# Reshaping a nanobody's grip on ribosome-binding factor A

The binder, a nanobody, covers a mixed patch of its target: the edge of a strand carrying an arginine, a greasy strand that runs out into a loop, and the polar and basic face of a nearby helix. The target is ribosome-binding factor A from Candidatus Tremblaya phenacola, perhaps a single domain of it; in bacteria this protein helps the small ribosomal subunit mature. Each structure and each verdict below is a prediction model's reading of the interface, not a laboratory measurement.

Target sequence: MSFEHIKNPLSYKRSISRLKYELLNILSNTEELRDNIITTQNLVLTKDRKRLIVSFSSLFGNINKVARMLSSYSKTICRILYARVNLKGFPRLTFIPVSKS

Starting nanobody: EVQLVESGGGVVQPGGSLRLSCVASRIISRLHGMAWYRQTPGNQRDWLATILEGGATHYADSVKGRFTVSRDNAKNTVYLQMNSLRPEDTALYYCRDLVKDYWGQGTLVTVSS

This is the structural model for those sequences.
Amino acid sequence: MSFEHIKNPLSYKRSISRLKYELLNILSNTEELRDNIITTQNLVLTKDRKRLIVSFSSLFGNINKVARMLSSYSKTICRILYARVNLKGFPRLTFIPVSKS
Amino acid sequence: EVQLVESGGGVVQPGGSLRLSCVASRIISRLHGMAWYRQTPGNQRDWLATILEGGATHYADSVKGRFTVSRDNAKNTVYLQMNSLRPEDTALYYCRDLVKDYWGQGTLVTVSS
Repeated sequence: MSFEHIKNPLSYKRSISRLKYELLNILSNTEELRDNIITTQNLVLTKDRKRLIVSFSSLFGNINKVARMLSSYSKTICRILYARVNLKGFPRLTFIPVSKS
Repeated sequence: EVQLVESGGGVVQPGGSLRLSCVASRIISRLHGMAWYRQTPGNQRDWLATILEGGATHYADSVKGRFTVSRDNAKNTVYLQMNSLRPEDTALYYCRDLVKDYWGQGTLVTVSS
């Protein structure tokens, strides 16, 4: 299943849920990031499919420092994510801070 | 062509208030998620506040309780109300369209005694 072929709302929901799961796994297992305890709130693929927008929060650390670190790893994270969920189109990851809940 | 234009910056004493505006051109179409950032010389831009399409807001700890982001969809405008300003708030302030990743050119805020 690829994101380019999602026409069914249930299939879309399953794809987003799988993507969120794998992203959280990557972040929790990345040595430079795991101590910040990063959680994701929303994942949104843009209509042109060029960008995957990730809303995140961090339990520890300065949120702007964490955001810059995530941005520096974004291509690597995207490549790992593509490999795990067969993400077609290879979108650019953009990390957007949100408030802790 | 400029898609986002910030305004409302100026010089203010500590403890003062300013209201910044960010007007989006029709090319951006509708206000999606919008955010405010600021930058001091020699540093990268720091995120301050986000207002989502549905009206939900998020704030960095450094400004929570002092700054309020709001939107007026009819005017395609996002605002940043800044209260209890401190010298540390002196910076160039930018708005950003989170969907299209457009930035304005910034508006300068100076807080000095």

Numbering simply counts along each chain, so it differs from antibody schemes.

In the starting design, the framework holds the helix side. Binder W47 lies against target I63, P97 and V98, while binder D46 touches N64 and forms a salt bridge with R68, which Q44 also covers. From CDR2, binder H58 rests on target V98 and S99 and hydrogen-bonds to the backbone of S99. From CDR3, binder L98 covers target I96, and D101 pairs with R51. This design is the first incumbent.

## V99->E

V99 sits in the middle of CDR3. Its backbone hydrogen-bonds to target R51, but its side chain has no listed contact. The change puts an acid there.

The mutant is predicted to improve binding and becomes the incumbent. E99 keeps the backbone bond, lies against target T46, and uses its side chain to hydrogen-bond to the backbone of K47. Nearby, binder K100 gains a salt bridge with target D48, while D101 loses its own with R51. The likely reason is that glutamate can hydrogen-bond through its side chain and valine cannot.

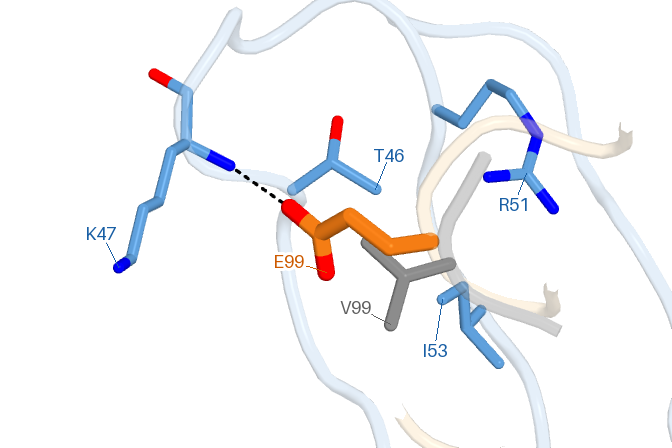
V99->E in close-up, with the old side chain in gray, the new one in orange, and target residues T46, K47, R51 and I53 in blue. The close-ups each come from a single predicted structure, whose polar contacts are dashed; the description keeps to bonds found in a majority of the models.

## R96->H/D101->G

Both positions are in CDR3. R96 grazes target T94 and I96, and D101 lies against target R51.

By the score, this mutant is inferior, and the incumbent stays. H96 has no lasting contact with the target, and G101 only brushes R51. Glycine has no side chain and no charge to offer an arginine, which may account for part of the loss, but the two changes cannot be separated.

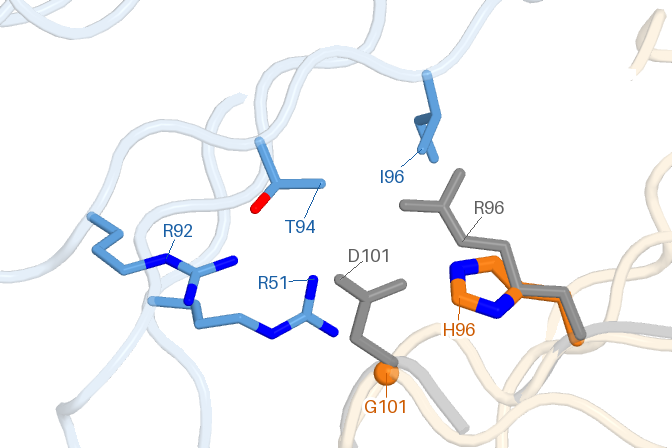
R96->H and D101->G in close-up, with target residues R51, R92, T94 and I96.

## R96->Y/E99->K

R96 is tried again, now together with E99, the residue that touches target T46 and the backbone of K47.

A predicted loss follows, and the incumbent stands. Y96 does hydrogen-bond to target R51, and binder D101 forms a salt bridge with target R92. K99, however, keeps only its backbone bond to R51, and the salt bridge between binder K100 and target D48 disappears. Lysine probably suits this spot poorly because target K47 and R51 are also positive, although Y96 may share the blame.

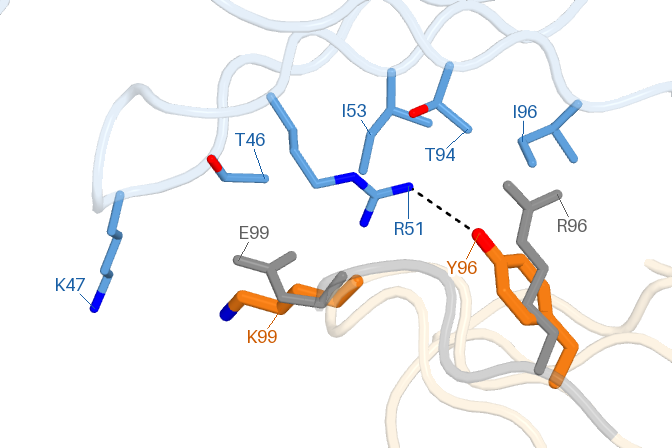
R96->Y and E99->K in close-up, with target residues T46, K47, R51, I53, T94 and I96.

## R30->S/L98->F

R30, in CDR1, sits near target K47, positive facing positive. L98, in CDR3, covers target I96 and hydrogen-bonds through its backbone to R51.

The mutant is predicted to bind more tightly, and both changes are carried forward. F98 now spans target T94 and I96, though its backbone bond to R51 is not seen here; S30 makes no lasting contact. Binder H32 settles against target T46 and I53, and Q44 hydrogen-bonds to R68, while E99 gives up T46 and the K47 backbone. A larger greasy ring at 98 and the removal of a repelling charge at 30 could each contribute.

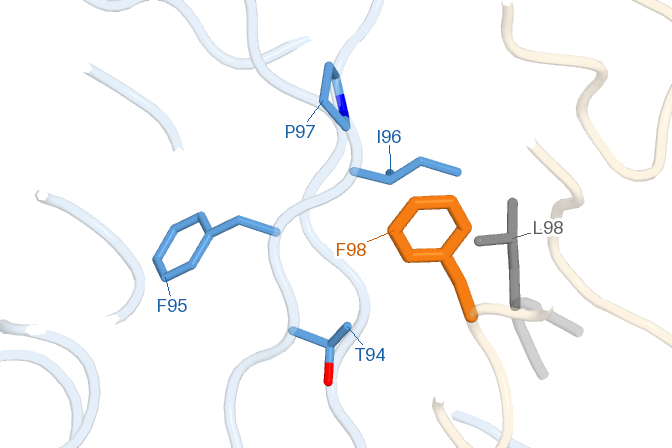
L98->F in close-up, with target residues T94, F95, I96 and P97.

## G33->P/K100->Y

G33, in CDR1, brushes target I96. K100, in CDR3, holds the salt bridge with target D48.

This pair is predicted to strengthen binding, and the incumbent now carries P33 and Y100. P33 lies against target I53, whereas Y100 merely grazes R51, so the bridge to D48 is gone. Binder E99 regains T46 and its bond to the K47 backbone, as H32 lets go of T46 and I53. Proline offers I53 a nonpolar surface that glycine lacks, which may help; what Y100 adds is unclear from its contacts.

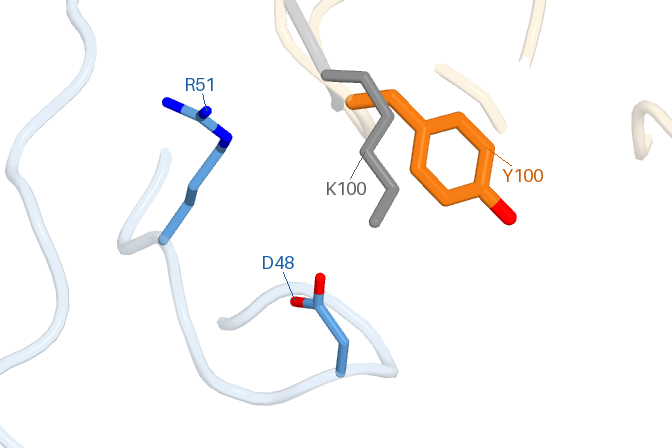
K100->Y in close-up, with target residues D48 and R51.

## L52->H/Y100->H

L52, in CDR2, lies against target V98. Y100 only grazes target R51. Both become histidine.

The predicted loss is large, and the incumbent is unchanged. H52 just skims target S55 and V98, and H100 touches R51 as lightly as before. Binder P33 picks up I96, but T50 loses its side-chain hydrogen bond to the backbone of P97. Histidine is more polar than leucine and probably a poorer partner for V98.

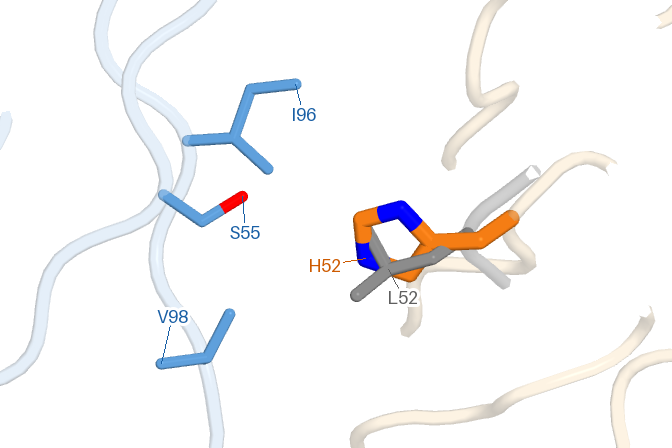
L52->H in close-up, with target residues S55, I96 and V98.

## H58->Q/F98->L/E99->S

All three residues are busy. H58 lies against target V98 and S99 and hydrogen-bonds to S99, including its backbone. F98 covers target T94 and I96. E99 touches T46 and bonds to the K47 backbone.

The mutant is predicted to impair binding severely, and it is dropped. The model no longer settles on a placement for the binder, so there are no new contacts to read. Leucine and serine are smaller than the residues they replace and likely cover less, but the share of each change is unknown.

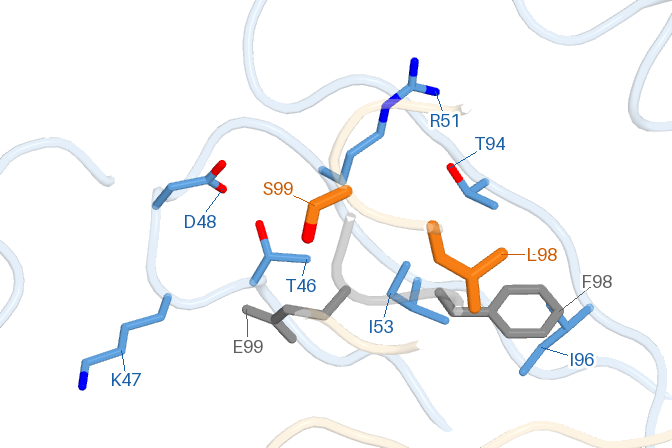
F98->L and E99->S in close-up, with target residues T46, K47, D48, R51, I53, T94 and I96.

## L31->M/H58->K/Y100->L

L31, in CDR1, has no lasting contact with the target, and Y100 only grazes R51. H58 is the well-connected one, with its hold on target V98 and S99.

Binding is predicted to be far weaker, and the incumbent remains. Again the model gives no trustworthy placement. Lysine lacks histidine's ring, so the loss of H58 is a reasonable suspect, though the other two changes are not cleared.

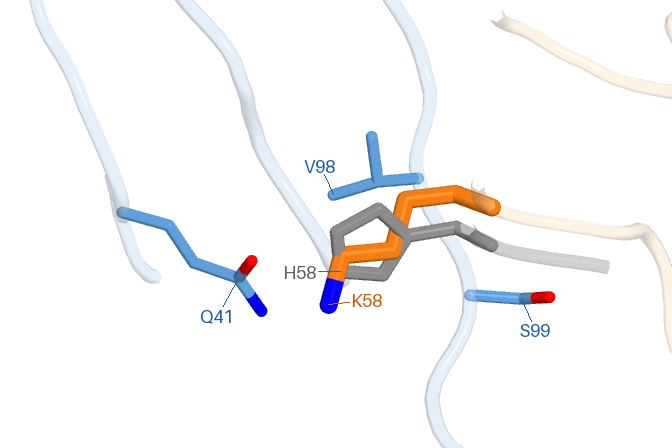
H58->K in close-up, with target residues Q41, V98 and S99.

## H32->D/G54->D/Y59->N

These three sit at the margins: H32 in CDR1 and G54 in CDR2 have no lasting target contact, and Y59 in CDR2 only brushes target S99.

The mutant is superior by the score, and all three changes enter the incumbent. D32 now skims target K47, D54 still touches nothing, and N59 brushes S99 as the tyrosine did. Binder E99 also comes to lie against K47. A negative charge near K47 is a plausible source of the predicted gain, but the trio is never split.

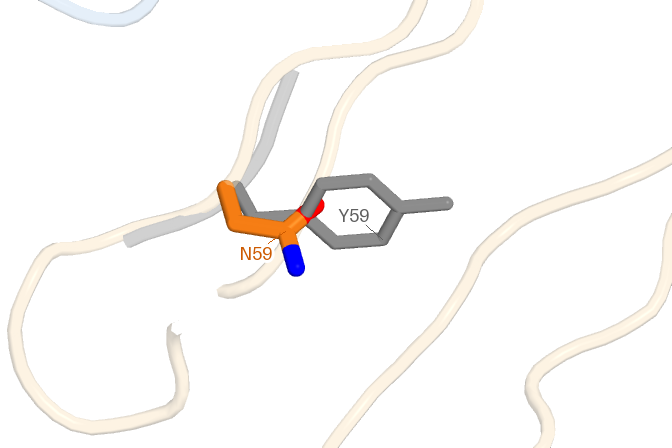
Y59->N in close-up, where no target residue is close enough to be drawn.

## T50->V/L52->A/Y100->K

T50, in CDR2, lies against target I96, and its side chain hydrogen-bonds to the backbone of P97. L52 covers V98, and Y100 grazes R51.

A large predicted loss leaves the incumbent in place, with no reliable placement to inspect. Valine is close to threonine in size but cannot make the side-chain hydrogen bond, which may matter here; the smaller alanine and the lysine could be just as responsible.

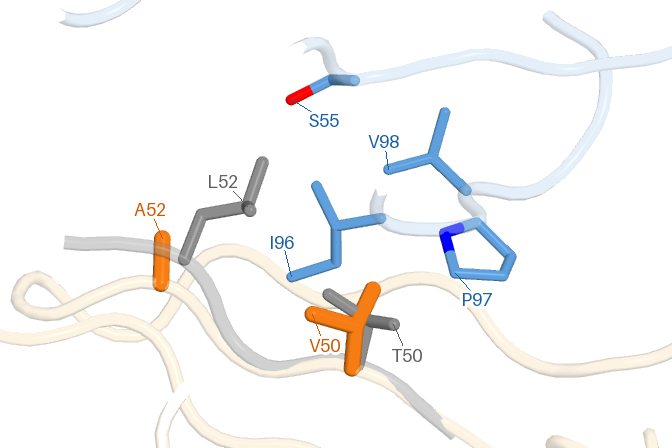
T50->V and L52->A laid onto the earlier design's pose, with target residues S55, I96, P97 and V98.

## D32->Q/D101->T

Two acids become neutral. D32 skims target K47, and D101 grazes target R51.

This mutant is predicted to bind more weakly than the incumbent, which is kept. Q32 still skims K47, and T101 even hydrogen-bonds to R51. Elsewhere, binder E99 loses its contacts with K47, and D46 loses its salt bridge with R68. Removing negative charge beside a lysine and an arginine is the likely cost, and one new hydrogen bond does not make up for it in the prediction.

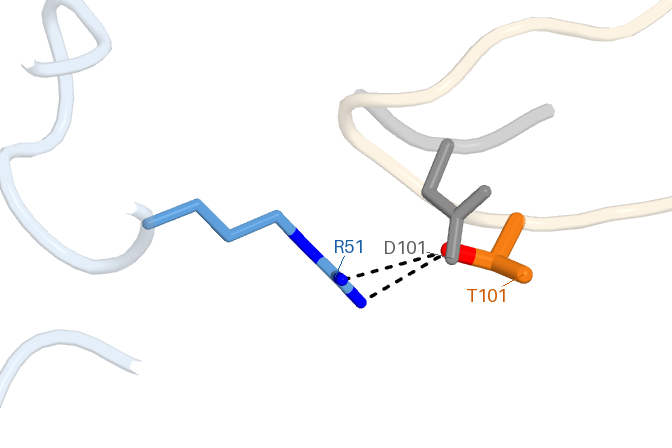
D101->T in close-up, with target residue R51.

## Y100->W

This change stands alone: one large aromatic for another, at a CDR3 position that only grazes target R51.

The score calls it a tie, so the incumbent keeps Y100. W100 skims target D48 as well as R51, while binder D46 loses its salt bridge with R68. The two side chains are alike in being big and aromatic, which probably explains why so little changes.

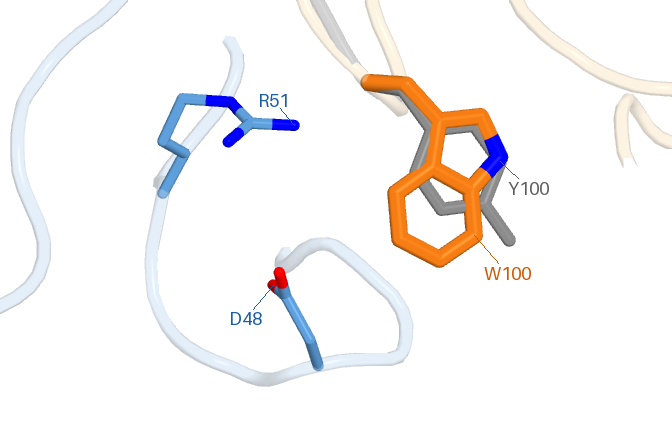
Y100->W in close-up, with target residues D48 and R51.

## L52->P/D101->L

L52 covers target V98 from CDR2, and D101 grazes target R51 from CDR3.

Binding is predicted to suffer badly, and the incumbent holds. P52 has no lasting contact. L101 does lie against R51, more fully than the aspartate did, but binder E99 loses K47 and D46 loses its salt bridge with R68. Leucine can cover an arginine yet cannot answer its charge; that and the lost cover on V98 may both count.

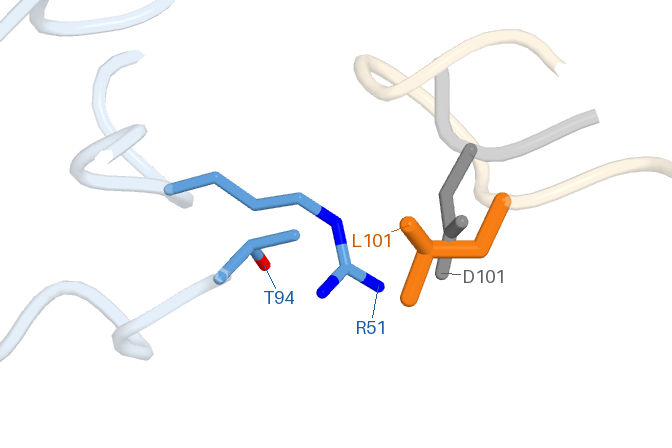
D101->L in close-up, with target residues R51 and T94.

## E53->D/E99->V

E53, in CDR2, brushes target V44. E99 lies against target T46 and K47, its side chain bonds to the K47 backbone, and its own backbone bonds to R51.

The mutant is inferior by the score and is set aside. D53 brushes V44 just as before. V99 keeps T46 and the backbone bond to R51 but loses K47 entirely, and binder D46 trades its salt bridge with R68 for a hydrogen bond to N64. As valine's side chain cannot hydrogen-bond, the change at 99 is the likelier cause, in line with the earlier gain from V99->E.

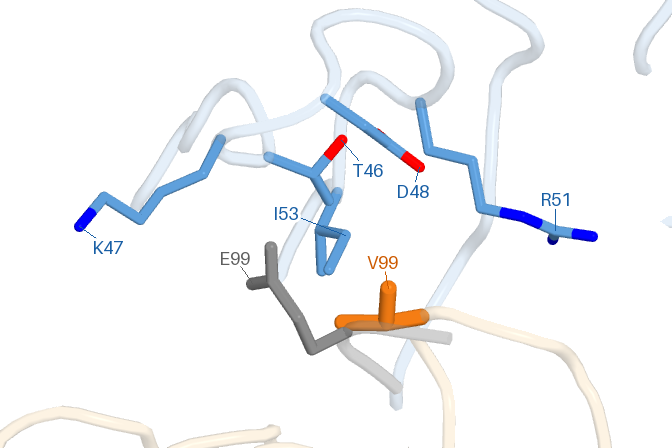
E99->V in close-up, with target residues T46, K47, D48, R51 and I53.

## F98->L/Y100->R

F98 lies against target T94 and I96 and hydrogen-bonds through its backbone to R51. Y100 grazes R51.

The prediction is a steep loss, and the incumbent stays. L98 keeps R51 and I96 but no longer reaches T94, and R100 still only grazes R51. Binder T50 also loses both I96 and the backbone of P97. Leucine is smaller than phenylalanine and likely covers less of this greasy strand, though R100 may add to the damage.

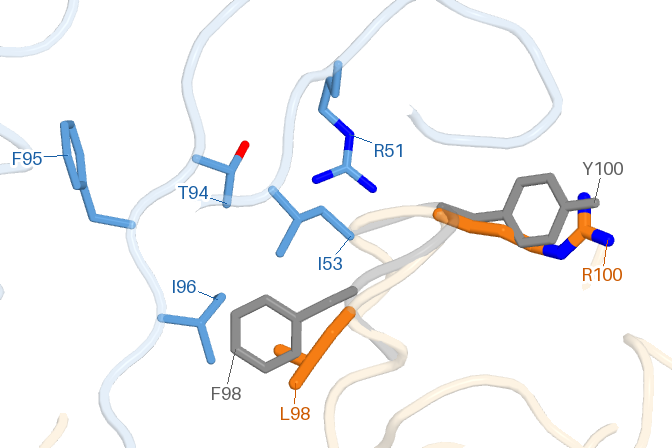
F98->L and Y100->R in close-up, with target residues R51, I53, T94, F95 and I96.

## T50->F

A single change again. T50 rests on target I96 and hydrogen-bonds through its side chain to the backbone of P97.

Binding is predicted to weaken greatly, and the incumbent is untouched. The model finds no dependable placement, so nothing can be said about new contacts. With no partner change to blame, the loss belongs to this position: phenylalanine is much bulkier than threonine and cannot hydrogen-bond through its side chain.

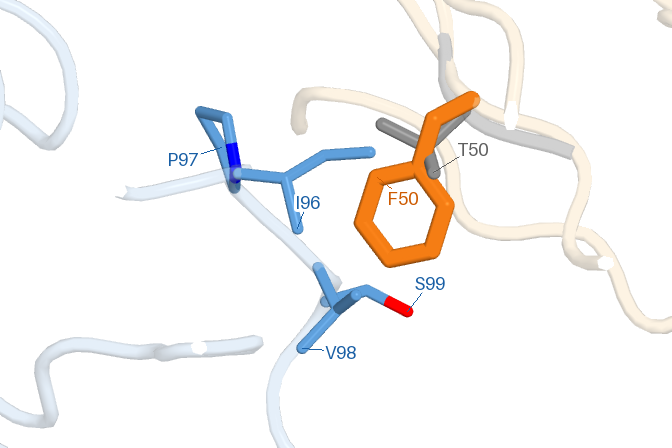
T50->F laid onto the earlier design's pose, with target residues I96, P97, V98 and S99.

## N59->S/R96->S

N59 brushes target S99, and R96 brushes target T94. Both are light touches.

Even so, the mutant is predicted to be far weaker than the incumbent. S59 still brushes S99, and S96 touches nothing lasting. Binder E99 swings to a salt bridge with R51, giving up T46 and the K47 backbone; F98 loses T94; P33 gains I96, and D97 gains a backbone bond to R51. With contacts both won and lost, the size of the drop is not explained.

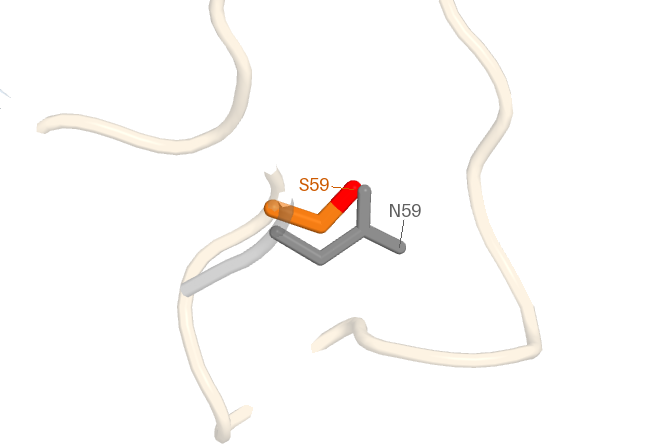
N59->S in close-up, where no target residue is close enough to be drawn.

## D32->N/N59->R/F98->N

D32 skims target K47, N59 brushes S99, and F98 covers T94 and I96 while its backbone bonds to R51.

The predicted loss is large, and nothing is carried forward. N32 has no lasting contact, and R59 brushes S99 as before. N98 still lies against I96 but loses both T94 and the backbone bond to R51, and binder E99 no longer lies against K47. Asparagine is small and polar, probably a poor stand-in for a ring on a greasy strand.

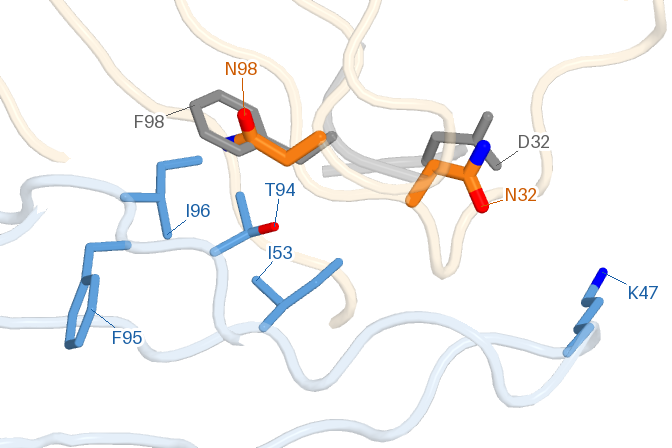
D32->N and F98->N in close-up, with target residues K47, I53, T94, F95 and I96.

## D32->N/L52->I

D32 skims target K47, and L52 covers target V98. The new residues are close in size to the old.

The mutant is nevertheless predicted to impair binding heavily, and the incumbent stands. Neither N32 nor I52 keeps a lasting contact. Binder P33 gains I96, but E99 loses T46 and K47. Isoleucine is as greasy as leucine but branches differently, so side-chain shape may matter at 52; the lost charge at 32 may matter too.

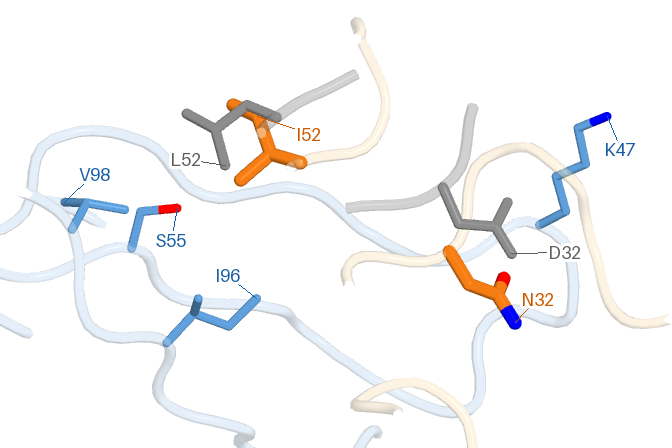
D32->N and L52->I in close-up, with target residues K47, S55, I96 and V98.

## The best design

The overall best is the incumbent set by H32->D/G54->D/Y59->N. It carries S30, D32, P33, D54, N59, F98, E99 and Y100, and it is predicted to bind far better than the starting nanobody. Whether it binds in reality is unknown.

Best nanobody: EVQLVESGGGVVQPGGSLRLSCVASRIISSLDPMAWYRQTPGNQRDWLATILEDGATHNADSVKGRFTVSRDNAKNTVYLQMNSLRPEDTALYYCRDFEYDYWGQGTLVTVSS

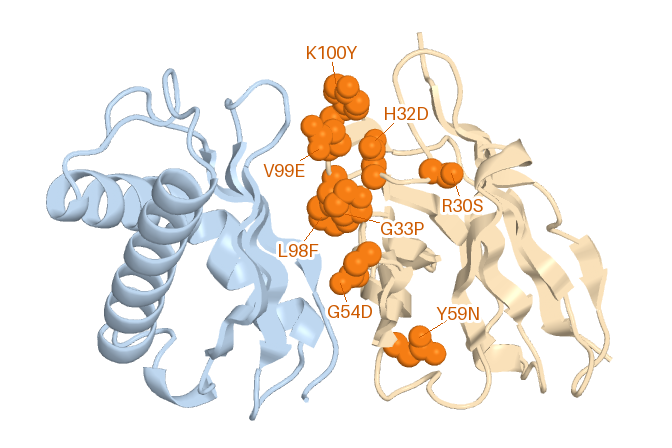
The whole complex, with the target in pale blue, the binder in pale orange, and the side chains that differ from the start as orange spheres.

## What this target wants from a binder

The predictions favor a greasy center with acids beside the target's basic residues. At binder 98, they favor a large aromatic over target T94 and I96; leucine and asparagine fare worse, always alongside other changes. At 52, they favor leucine against V98, since histidine, alanine, proline and isoleucine all come with large losses, again never alone.

Position 50 favors a small side chain that can hydrogen-bond to the backbone of P97. Phenylalanine fails there by itself, and valine fails in company. Histidine at 58 is worth keeping for V98 and S99, though its two replacements were tested only in groups.

Glutamate at 99 has the clearest support: gained alone, it improves the prediction, and lysine, serine and valine all accompany losses. Aspartate looks preferable at 32 and 101, near K47 and R51, with less certainty. Position 100 accepts tyrosine or tryptophan equally. Positions 59 and 96 remain poorly explained, because their contacts are slight.

Framework residues Q44, D46 and W47 hold the helix side throughout and were never varied, so their importance is inferred only from contacts. The salt bridge from D46 to R68 vanishes in the tied Y100->W mutant, so it may not be decisive.

What the predictions advise against is added positive charge facing K47 and R51, bulk at 50, and polar or reshaped side chains where the binder meets I96 and V98.